# Designing a minibinder against shikimate kinase

A tryptophan sits on one of the helices of bacterial shikimate kinase, beside a hydrophobic patch and within reach of several charged side chains. That surface was the site for a helical minibinder of 69 residues. All structures and outcomes here were computed, with nothing measured in the laboratory.

Target sequence: MNLVLIGYRGTGKTEVSTRLASALGFERVGMDETLVQRFGTSIPEFVKNYGWSAFRDAEAALASELGRRENLVVDCGGGVIVRDENITNLRSHGKVVWLTATVNTIVERIGNDNQRPSLTGTKSFTEEVEEVLKERLPLYQKACDIAICTDQRTIEDIVLEILTWWNKPAGQLTGE

Starting binder: QHISSPSERRRFFDFLYRMFGGNVELVEFIMERLSEESLLKLYEVHQRQGMSREEMRDYIWYIFAEDNQ

Backbone model:
């Protein structure tokens, strides 16, 4: 059984997935990291040379490969949820955890220098994040078995909640 | 990293301004955070392939992730 993490940037997916893999004795797979390794170049460079369609096809091929494995913690790339086939493949031997956050939490966690957003661009950056989340929210909701809020929580508390849910007695439905 | 010439700055500004619906504040935010090399890459990809606004956002985020390694 695989534990699959989805969520927007700034929700702590990388740190959460790393800690979950350690706690479960599973292999952590970062999908974007794996693709970069396979391409031999960065994602922006790959897209420049071969196009978005080629990148999305490689992403889908990787999701299919991972869906046939077990005992993984999969840290999904941002576009994975856009194609229903990716989620179907990853769920075949897995359960999907959606890490949620408010727009403000995401902006704070992404924005290094954005701790000074009052200077310029803060409202417009917040509005862009809001628009992206609005577009993706139905896809996250459709894909996940559980949603775990990350706002104002430590990584340790988030990991504990996921492990508690993961270790539920057999026969219980996924959920809260 | 800043853009080295005023004419290239105008070119990148006009390009991003068109893509983000005239959102000057967002365009300036992007131009302040991306290197000239990254802005050129973004522009060239769009010229060759055409990108939707969503693809442009994702591409910029992958550039940010690369720069923050």
């Amino acid at each position: 059984m695989n534990l699959v993490l989805i969520g927007y940037r700034g929700t702590g997916k990388t740190e959460v997935s790393t800690r979950l893999a350690s706690a479960l004795g599973f292999e952590r797979v970062g999908m974007d990291e794996t693709l970069v390794q396979r391409f031999g170049t960065s994602i922006p460079e790959f897209v420049k040379n071969y196009g978005w369609s080629a990148f999305r096809d490689a992403e889908a091929a990787l999701a299919s490969e991972l869906g046939r494995r077990e005992n993984l913690v999969v840290d999904c790339g941002g576009g994975v949820i856009v194609r229903d086939e990716n989620i179907t493949n990853l769920r075949s031997h897995g359960k999907v955890v959606w890490l949620t956050a408010t727009v403000n939490t995401i902006v704070e966690r992404i924005g290094n220098d954005n701790q000074r957003p009052s200077l310029t661009g803060t409202k417009s950056f917040t509005e862009e994040v809001e628009e992206v989340l609005k577009e993706r929210l139905p896809l996250y909701q459709k894909a996940c078995d559980i949603a775990i809020c990350t706002d104002q929580r430590t990584i340790e508390d988030i990991v504990l909640e996921i492990l508690t849910w993961w270790n539920k007695p057999a026969g219980q439905l996924t959920g809260e | 990293q800043h853009i080295s010439s005023p004419s290239e700055r105008r070119r990148f500004f006009d390009f991003l301004y068109r893509m983000f619906g005239g959102n000057v504040e967002l365009v300036e935010f992007i131009m302040e955070r991306l290197s000239e090399e990254s802005l050129l890459k973004l522009y060239e990809v769009h010229q060759r392939q055409g990108m939707s606004r969503e693809e442009m956002r994702d591409y910029i985020w992958y550039i940010f992730a690369e720069d923050n390694q």

In the starting model, the binder's fourth helix lay against that tryptophan, the target's Trp52, and reached from the target's Pro44 to its Phe125 and Glu128. The other three helices added contacts at the edges. Each variant below changed the binder and was compared with the working design, the best one up to that point.

1. The predicted effect of E32Q+R53Y+E54L was negative. Binder Arg53 had formed salt bridges with the target's Glu128 and Glu131, Glu54 had sat near the like-charged target Glu135, and Glu32 had only grazed the surface. Losing the salt bridges may have outweighed any relief from repulsion, but the variant had no reliable pose to check.

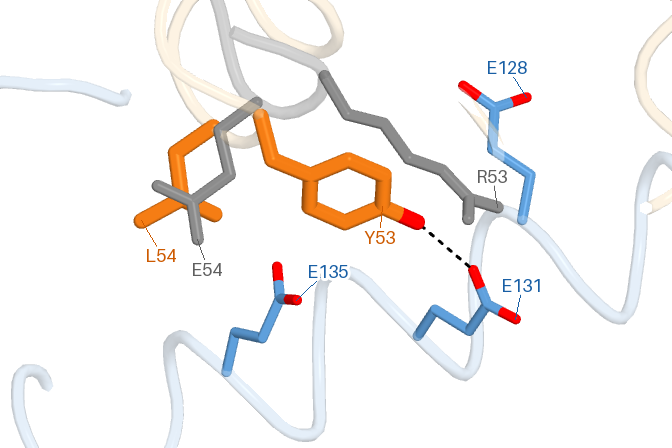
R53Y and E54L near target Glu128, Glu131 and Glu135, with old side chains in gray, new ones in orange and target residues in blue. Dashes in these pictures mark polar contacts in a single prediction; some don't hold up in repeat predictions, and the text doesn't count them.

2. Y62W+N68S left the modelled interface about level, and was not kept. Binder Tyr62 had packed against the target's Asp32, Ile43, Pro44, Trp52 and Phe55, and tryptophan retained all but Asp32, suggesting room for another aromatic ring. Binder position 68 made no lasting contact with either side chain.

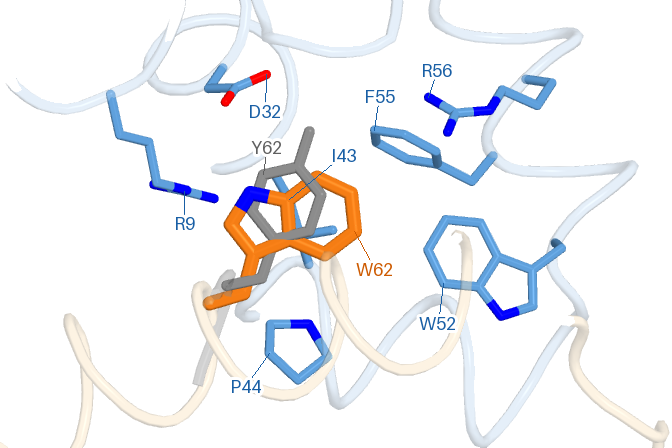
Y62W among target Asp32, Ile43, Pro44, Trp52 and Phe55.

3. The calculation disfavored Q49N+E66M. Binder Gln49 had hydrogen-bonded to the backbone of target Val47, and Glu66 to target Ser42. Asparagine has a shorter reach and methionine is a poor hydrogen-bond partner, so either change could have mattered. No dependable pose emerged to distinguish them.

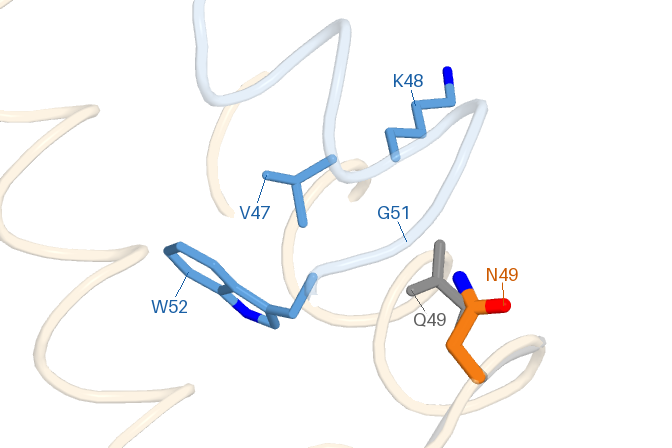
Q49N beside target Val47, Lys48, Gly51 and Trp52.

4. With R33I+E55W, the modelled interface deteriorated sharply. Binder Arg33 had only brushed target Asn114, whereas Glu55 had packed on target Trp52. A bulky indole may have crowded that spot, although the variant could not be placed with confidence and neither change was tested alone.

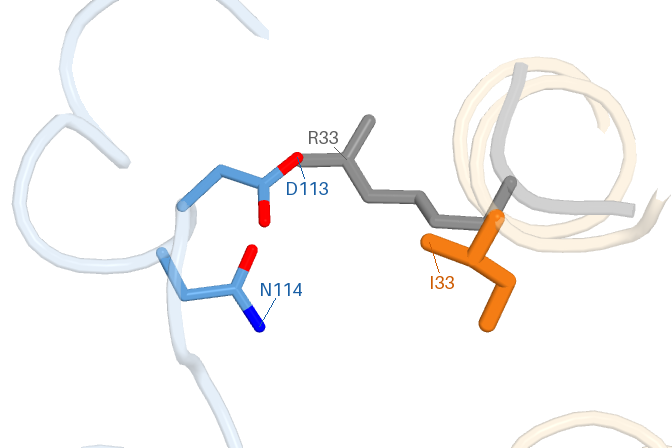
R33I near target Asp113 and Asn114, with the variant laid onto the earlier design's pose.

5. F29Y+R57M+Y59F had a positive predicted effect and became the working design. Binder Met57 gave up the arginine's salt bridges to target Glu128, Glu131 and Glu135, but kept its packing on Glu128 and Val132 and added Phe125. Binder Tyr29 extended from target Phe125 to Gly121 and Thr122. Binder Phe59 lost the hydroxyl that had bonded to the backbone of target Pro44, yet still packed on Pro44, Val47 and Trp52. Together, the changes suggest that close packing can make up for lost polar contacts here.

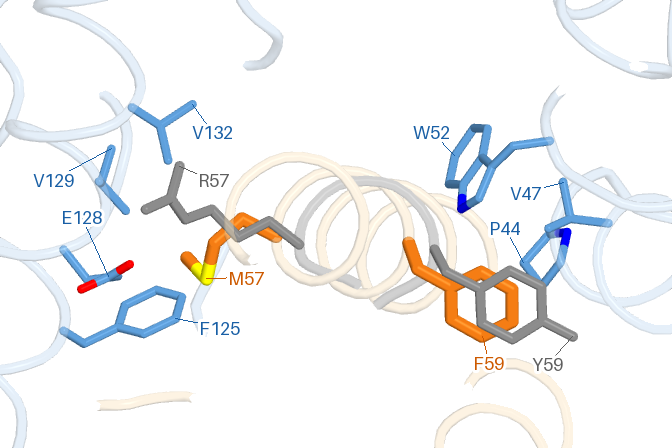
R57M and Y59F with target Pro44, Val47, Trp52, Phe125, Glu128 and Val132.

6. E55Y+F59W was strongly disfavored by the calculation. Binder Glu55 and Phe59 had both rested on target Trp52, with Phe59 also against Pro44 and Val47. Enlarging both side chains around the same ring may have overfilled the space, though there was no trustworthy pose to show it.

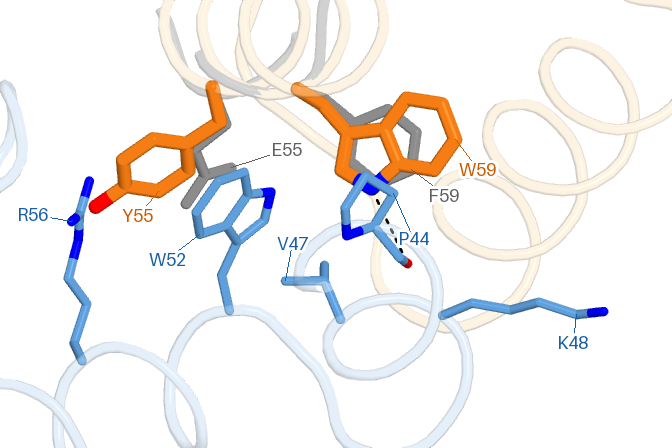
F59W and E55Y around target Pro44, Val47 and Trp52.

7. R33N+R48K made little predicted difference, and the working design stood. Binder Asn33 replaced the arginine's glancing contacts with a backbone hydrogen bond involving target Arg116. The binder's new Lys48 lost the bond that arginine had made to the backbone of the target's own Lys48. The gain and loss may have roughly cancelled.

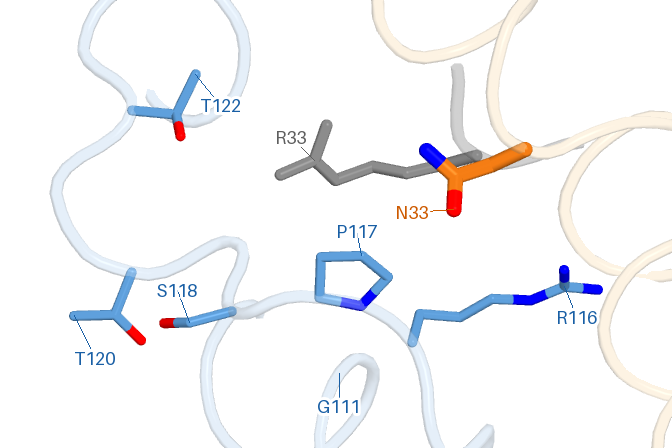
R33N beside target Arg116, Ser118, Thr120 and Thr122.

8. For E55Q+Y62R, the predicted effect was strongly negative. Binder Tyr62 had been hydrogen-bonding to target Asp32 while packing among Ile43, Pro44, Trp52 and Phe55, a largely hydrophobic setting that probably suits arginine poorly. Glutamine also removed the charge of binder Glu55, beside target Trp52. The variant found no convincing pose.

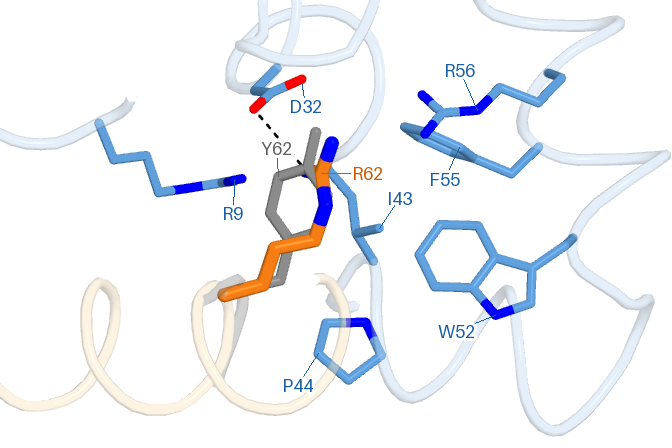
Y62R among target Asp32, Ile43, Pro44, Trp52 and Phe55.

9. The modelled interface deteriorated badly under R48E+Y62S. Serine is too small to cover the target surface that binder Tyr62 had occupied. Glutamate could not donate the hydrogen bond that binder Arg48 had made to the backbone of target Lys48. Both are plausible costs, but the variant's placement was too uncertain to confirm either.

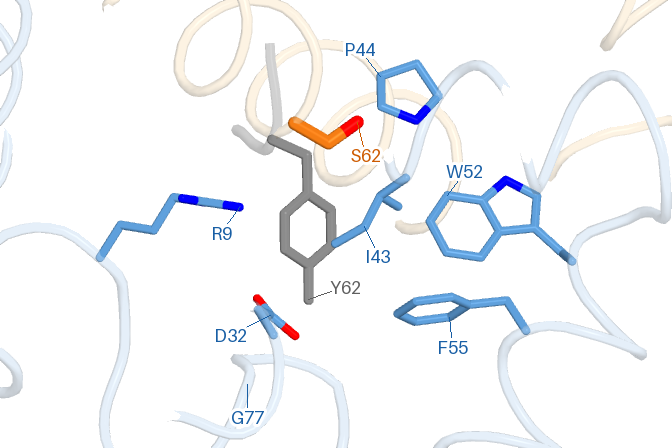
Y62S with target Asp32, Ile43, Pro44, Trp52 and Phe55.

10. The calculation favored F20Y+E54Q, and both changes were carried forward. Binder Glu54 had paired with target Arg136 at the price of sitting near Glu135. Neutral glutamine hydrogen-bonded to both, and to the backbone of target Val132. An amide can donate and accept hydrogen bonds, which probably suits a spot between opposite charges. Binder Tyr20 packed on target Glu128 as phenylalanine had, leaving its share of the gain unclear.

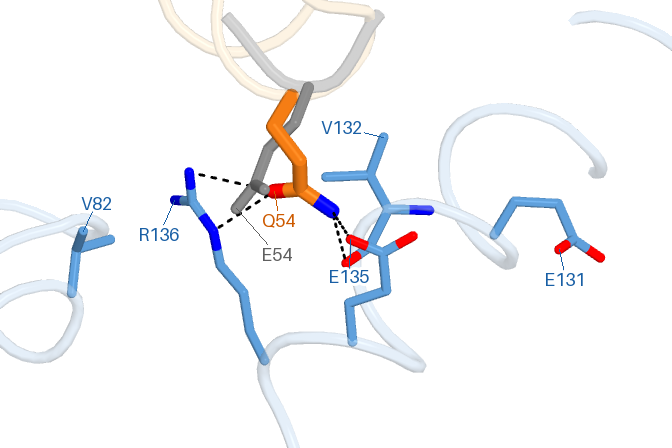
E54Q beside target Val132, Glu135 and Arg136.

11. E25G+R33N+W61D was disfavored by the calculation. Binder Trp61 had packed on target Tyr8, Arg9, Ile110 and Val129 and hydrogen-bonded to Tyr8. Aspartate offered only a salt bridge with Arg9, probably a poor exchange for that much packing. Binder Gly25 also lost the glutamate's hydrogen bond to target Ser124, while Asn33 traded a bond to target Ser118 for packing on Arg116.

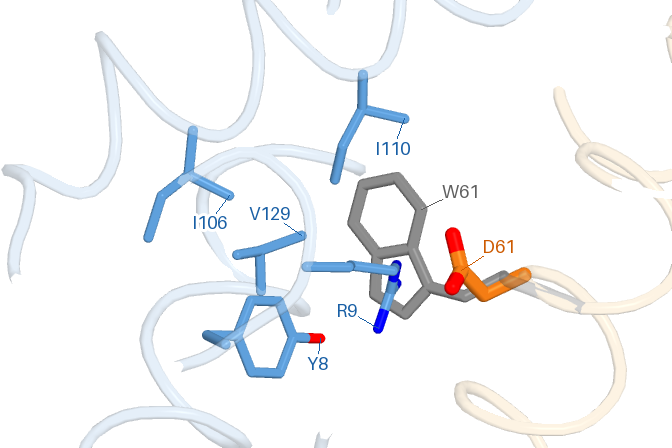
W61D among target Tyr8, Arg9, Ile110 and Val129.

12. D58L+Y62P had a large negative predicted effect. Binder Asp58 had formed salt bridges with target Arg56 and Arg136, which leucine cannot do. Proline removed the aromatic ring of binder Tyr62 and may also have distorted the fourth helix. With no reliable pose, these remain inferences from the earlier contacts.

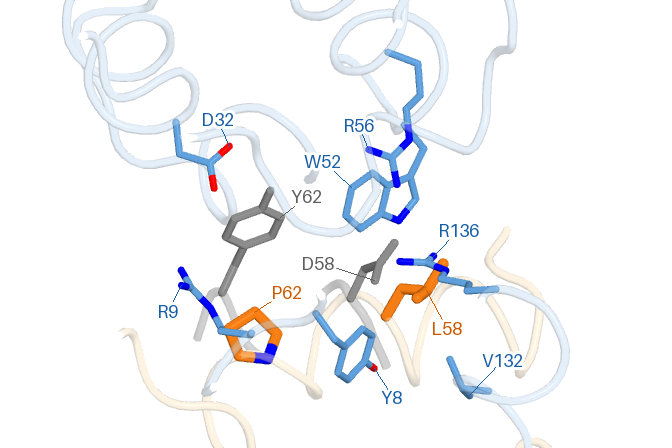
Y62P and D58L near target Asp32, Trp52, Arg56 and Arg136, with the variant laid onto the earlier design's pose.

13. With D58L+Y62E, the modelled interface again deteriorated severely, and no credible pose was found. Glutamate suits a helix, so proline's effect on the backbone may not have been the whole story before. Both variants removed the acid facing target Arg56 and Arg136, along with the ring packed against target Ile43 and Trp52.

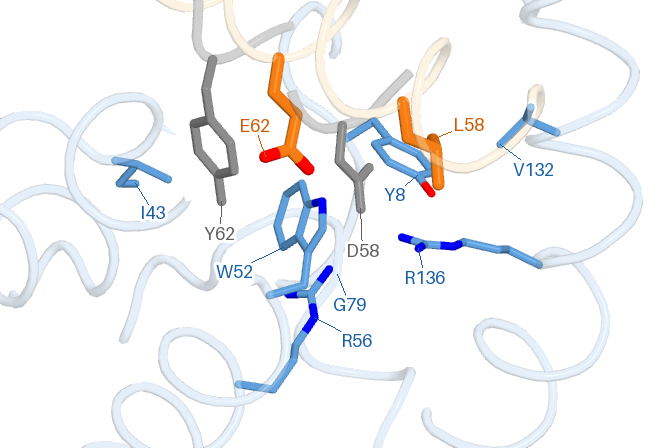
Y62E and D58L near target Ile43, Trp52, Arg56 and Arg136.

14. The predicted effect of V45Y+W61V was negative. Binder Tyr45 added target Trp52 to the valine's contacts with Val47 and Lys48. Binder Val61 still touched target Arg9 and Ile110, but lost Tyr8 and Val129. Since both valine and aspartate had shed contacts there, position 61 appeared to need size as well as hydrophobicity.

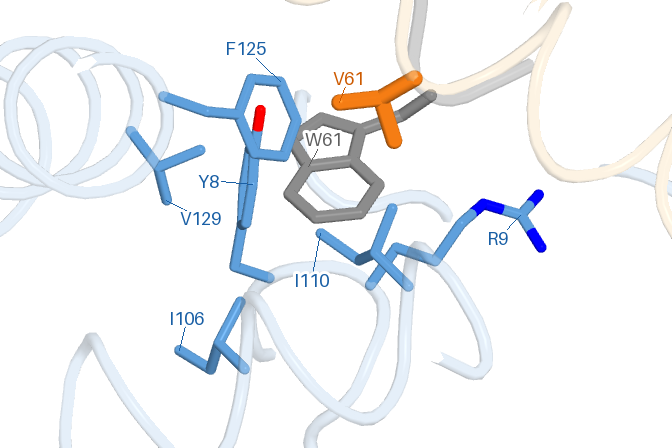
W61V among target Tyr8, Arg9, Ile110 and Val129.

15. Q49E+D58E improved the modelled interface and became the working design. Binder Gln49 had by then been making only faint contact, whereas Glu49 hydrogen-bonded to the backbone of target Trp52. Binder Glu58 kept the aspartate's packing on Trp52 and its salt bridges with target Arg56 and Arg136. Nearby, binder Arg48 gained a bond to the backbone of target Val47, though Trp61 lost its bond to target Tyr8. The new backbone bonds may have helped, but neither change was isolated.

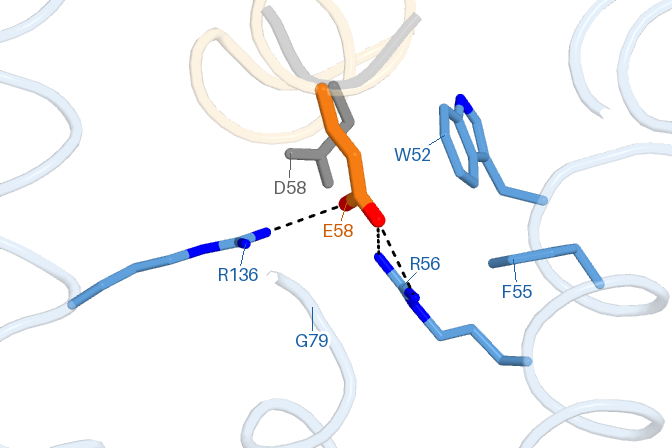
D58E with target Trp52, Arg56 and Arg136.

16. The calculation strongly disfavored K41L+R48K. Binder Leu41 packed on target Pro44 and Lys48 but lost the lysine's salt bridge with target Glu45. Lysine at binder position 48 gave up the arginine's bonds to the backbone of target Val47 and Lys48. R48K had appeared in a neutral variant earlier, which casts suspicion on K41L, although the arginine had since gained a bond.

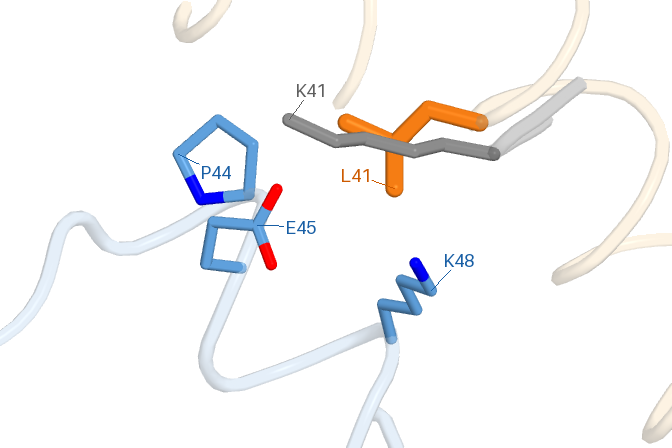
K41L beside target Pro44, Glu45 and Lys48.

17. For L26F+K41L+V45A, the predicted effect was steeply negative. Binder Leu41 again could not form a salt bridge with target Glu45. Binder Phe26 kept target Phe125 and Glu128 but lost Ser124, and the smaller Ala45 lost target Val47. Binder Tyr29 also lost its packing on target Gly121 and Thr122. The repeated loss of the salt bridge may have mattered, but the cost could have been shared.

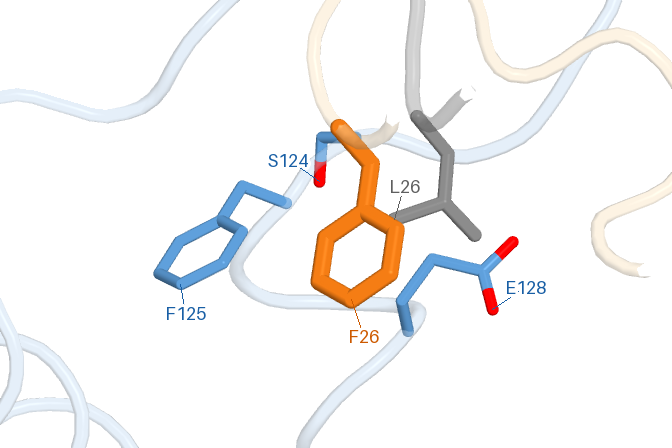
L26F beside target Ser124, Phe125 and Glu128.

The best design overall came from variant 15 and carried F20Y+F29Y+Q49E+E54Q+R57M+D58E+Y59F. Its interface was confidently modelled, and the calculation favored it far above the starting binder.

Final binder: QHISSPSERRRFFDFLYRMYGGNVELVEYIMERLSEESLLKLYEVHQREGMSRQEMMEFIWYIFAEDNQ

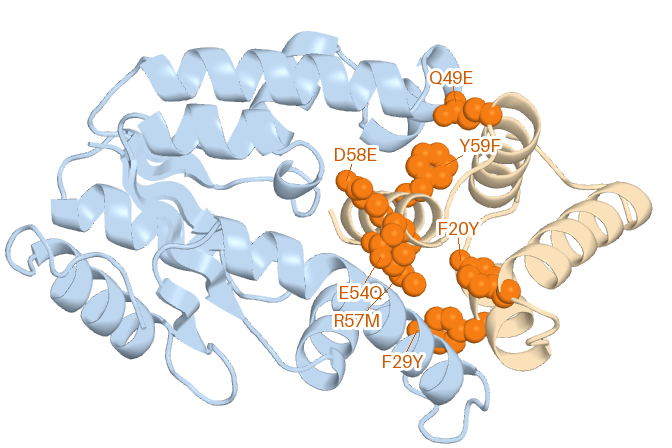
The whole final complex, with the target in pale blue, the binder in pale orange and side chains that differ from the start as orange spheres.

The predictions favor a binder whose fourth helix carries the interface with well-fitted hydrophobic side chains. That means tyrosine, or perhaps tryptophan, at binder position 62 against target Ile43, Pro44, Trp52 and Phe55, and tryptophan at 61 against target Tyr8, Ile110 and Val129. Phenylalanine at binder position 59 fits against target Pro44, Val47 and Trp52, while methionine at 57 and tyrosine at 29 cover target Phe125.

Around that core, they favor an acid at binder position 58 for target Arg56 and Arg136, a neutral amide at 54 between target Glu135 and Arg136, and lysine at 41 for target Glu45. Arginine at binder position 48 and glutamate at 49 can bond to the target's backbone.

The calculations argue against small or charged replacements at binder positions 61 and 62, proline at 62, leucine at 41 or 58, and replacing binder Glu55, especially with a bulky ring beside target Trp52. Because every variant combined changes, these preferences are firmest where the same predicted pattern recurred.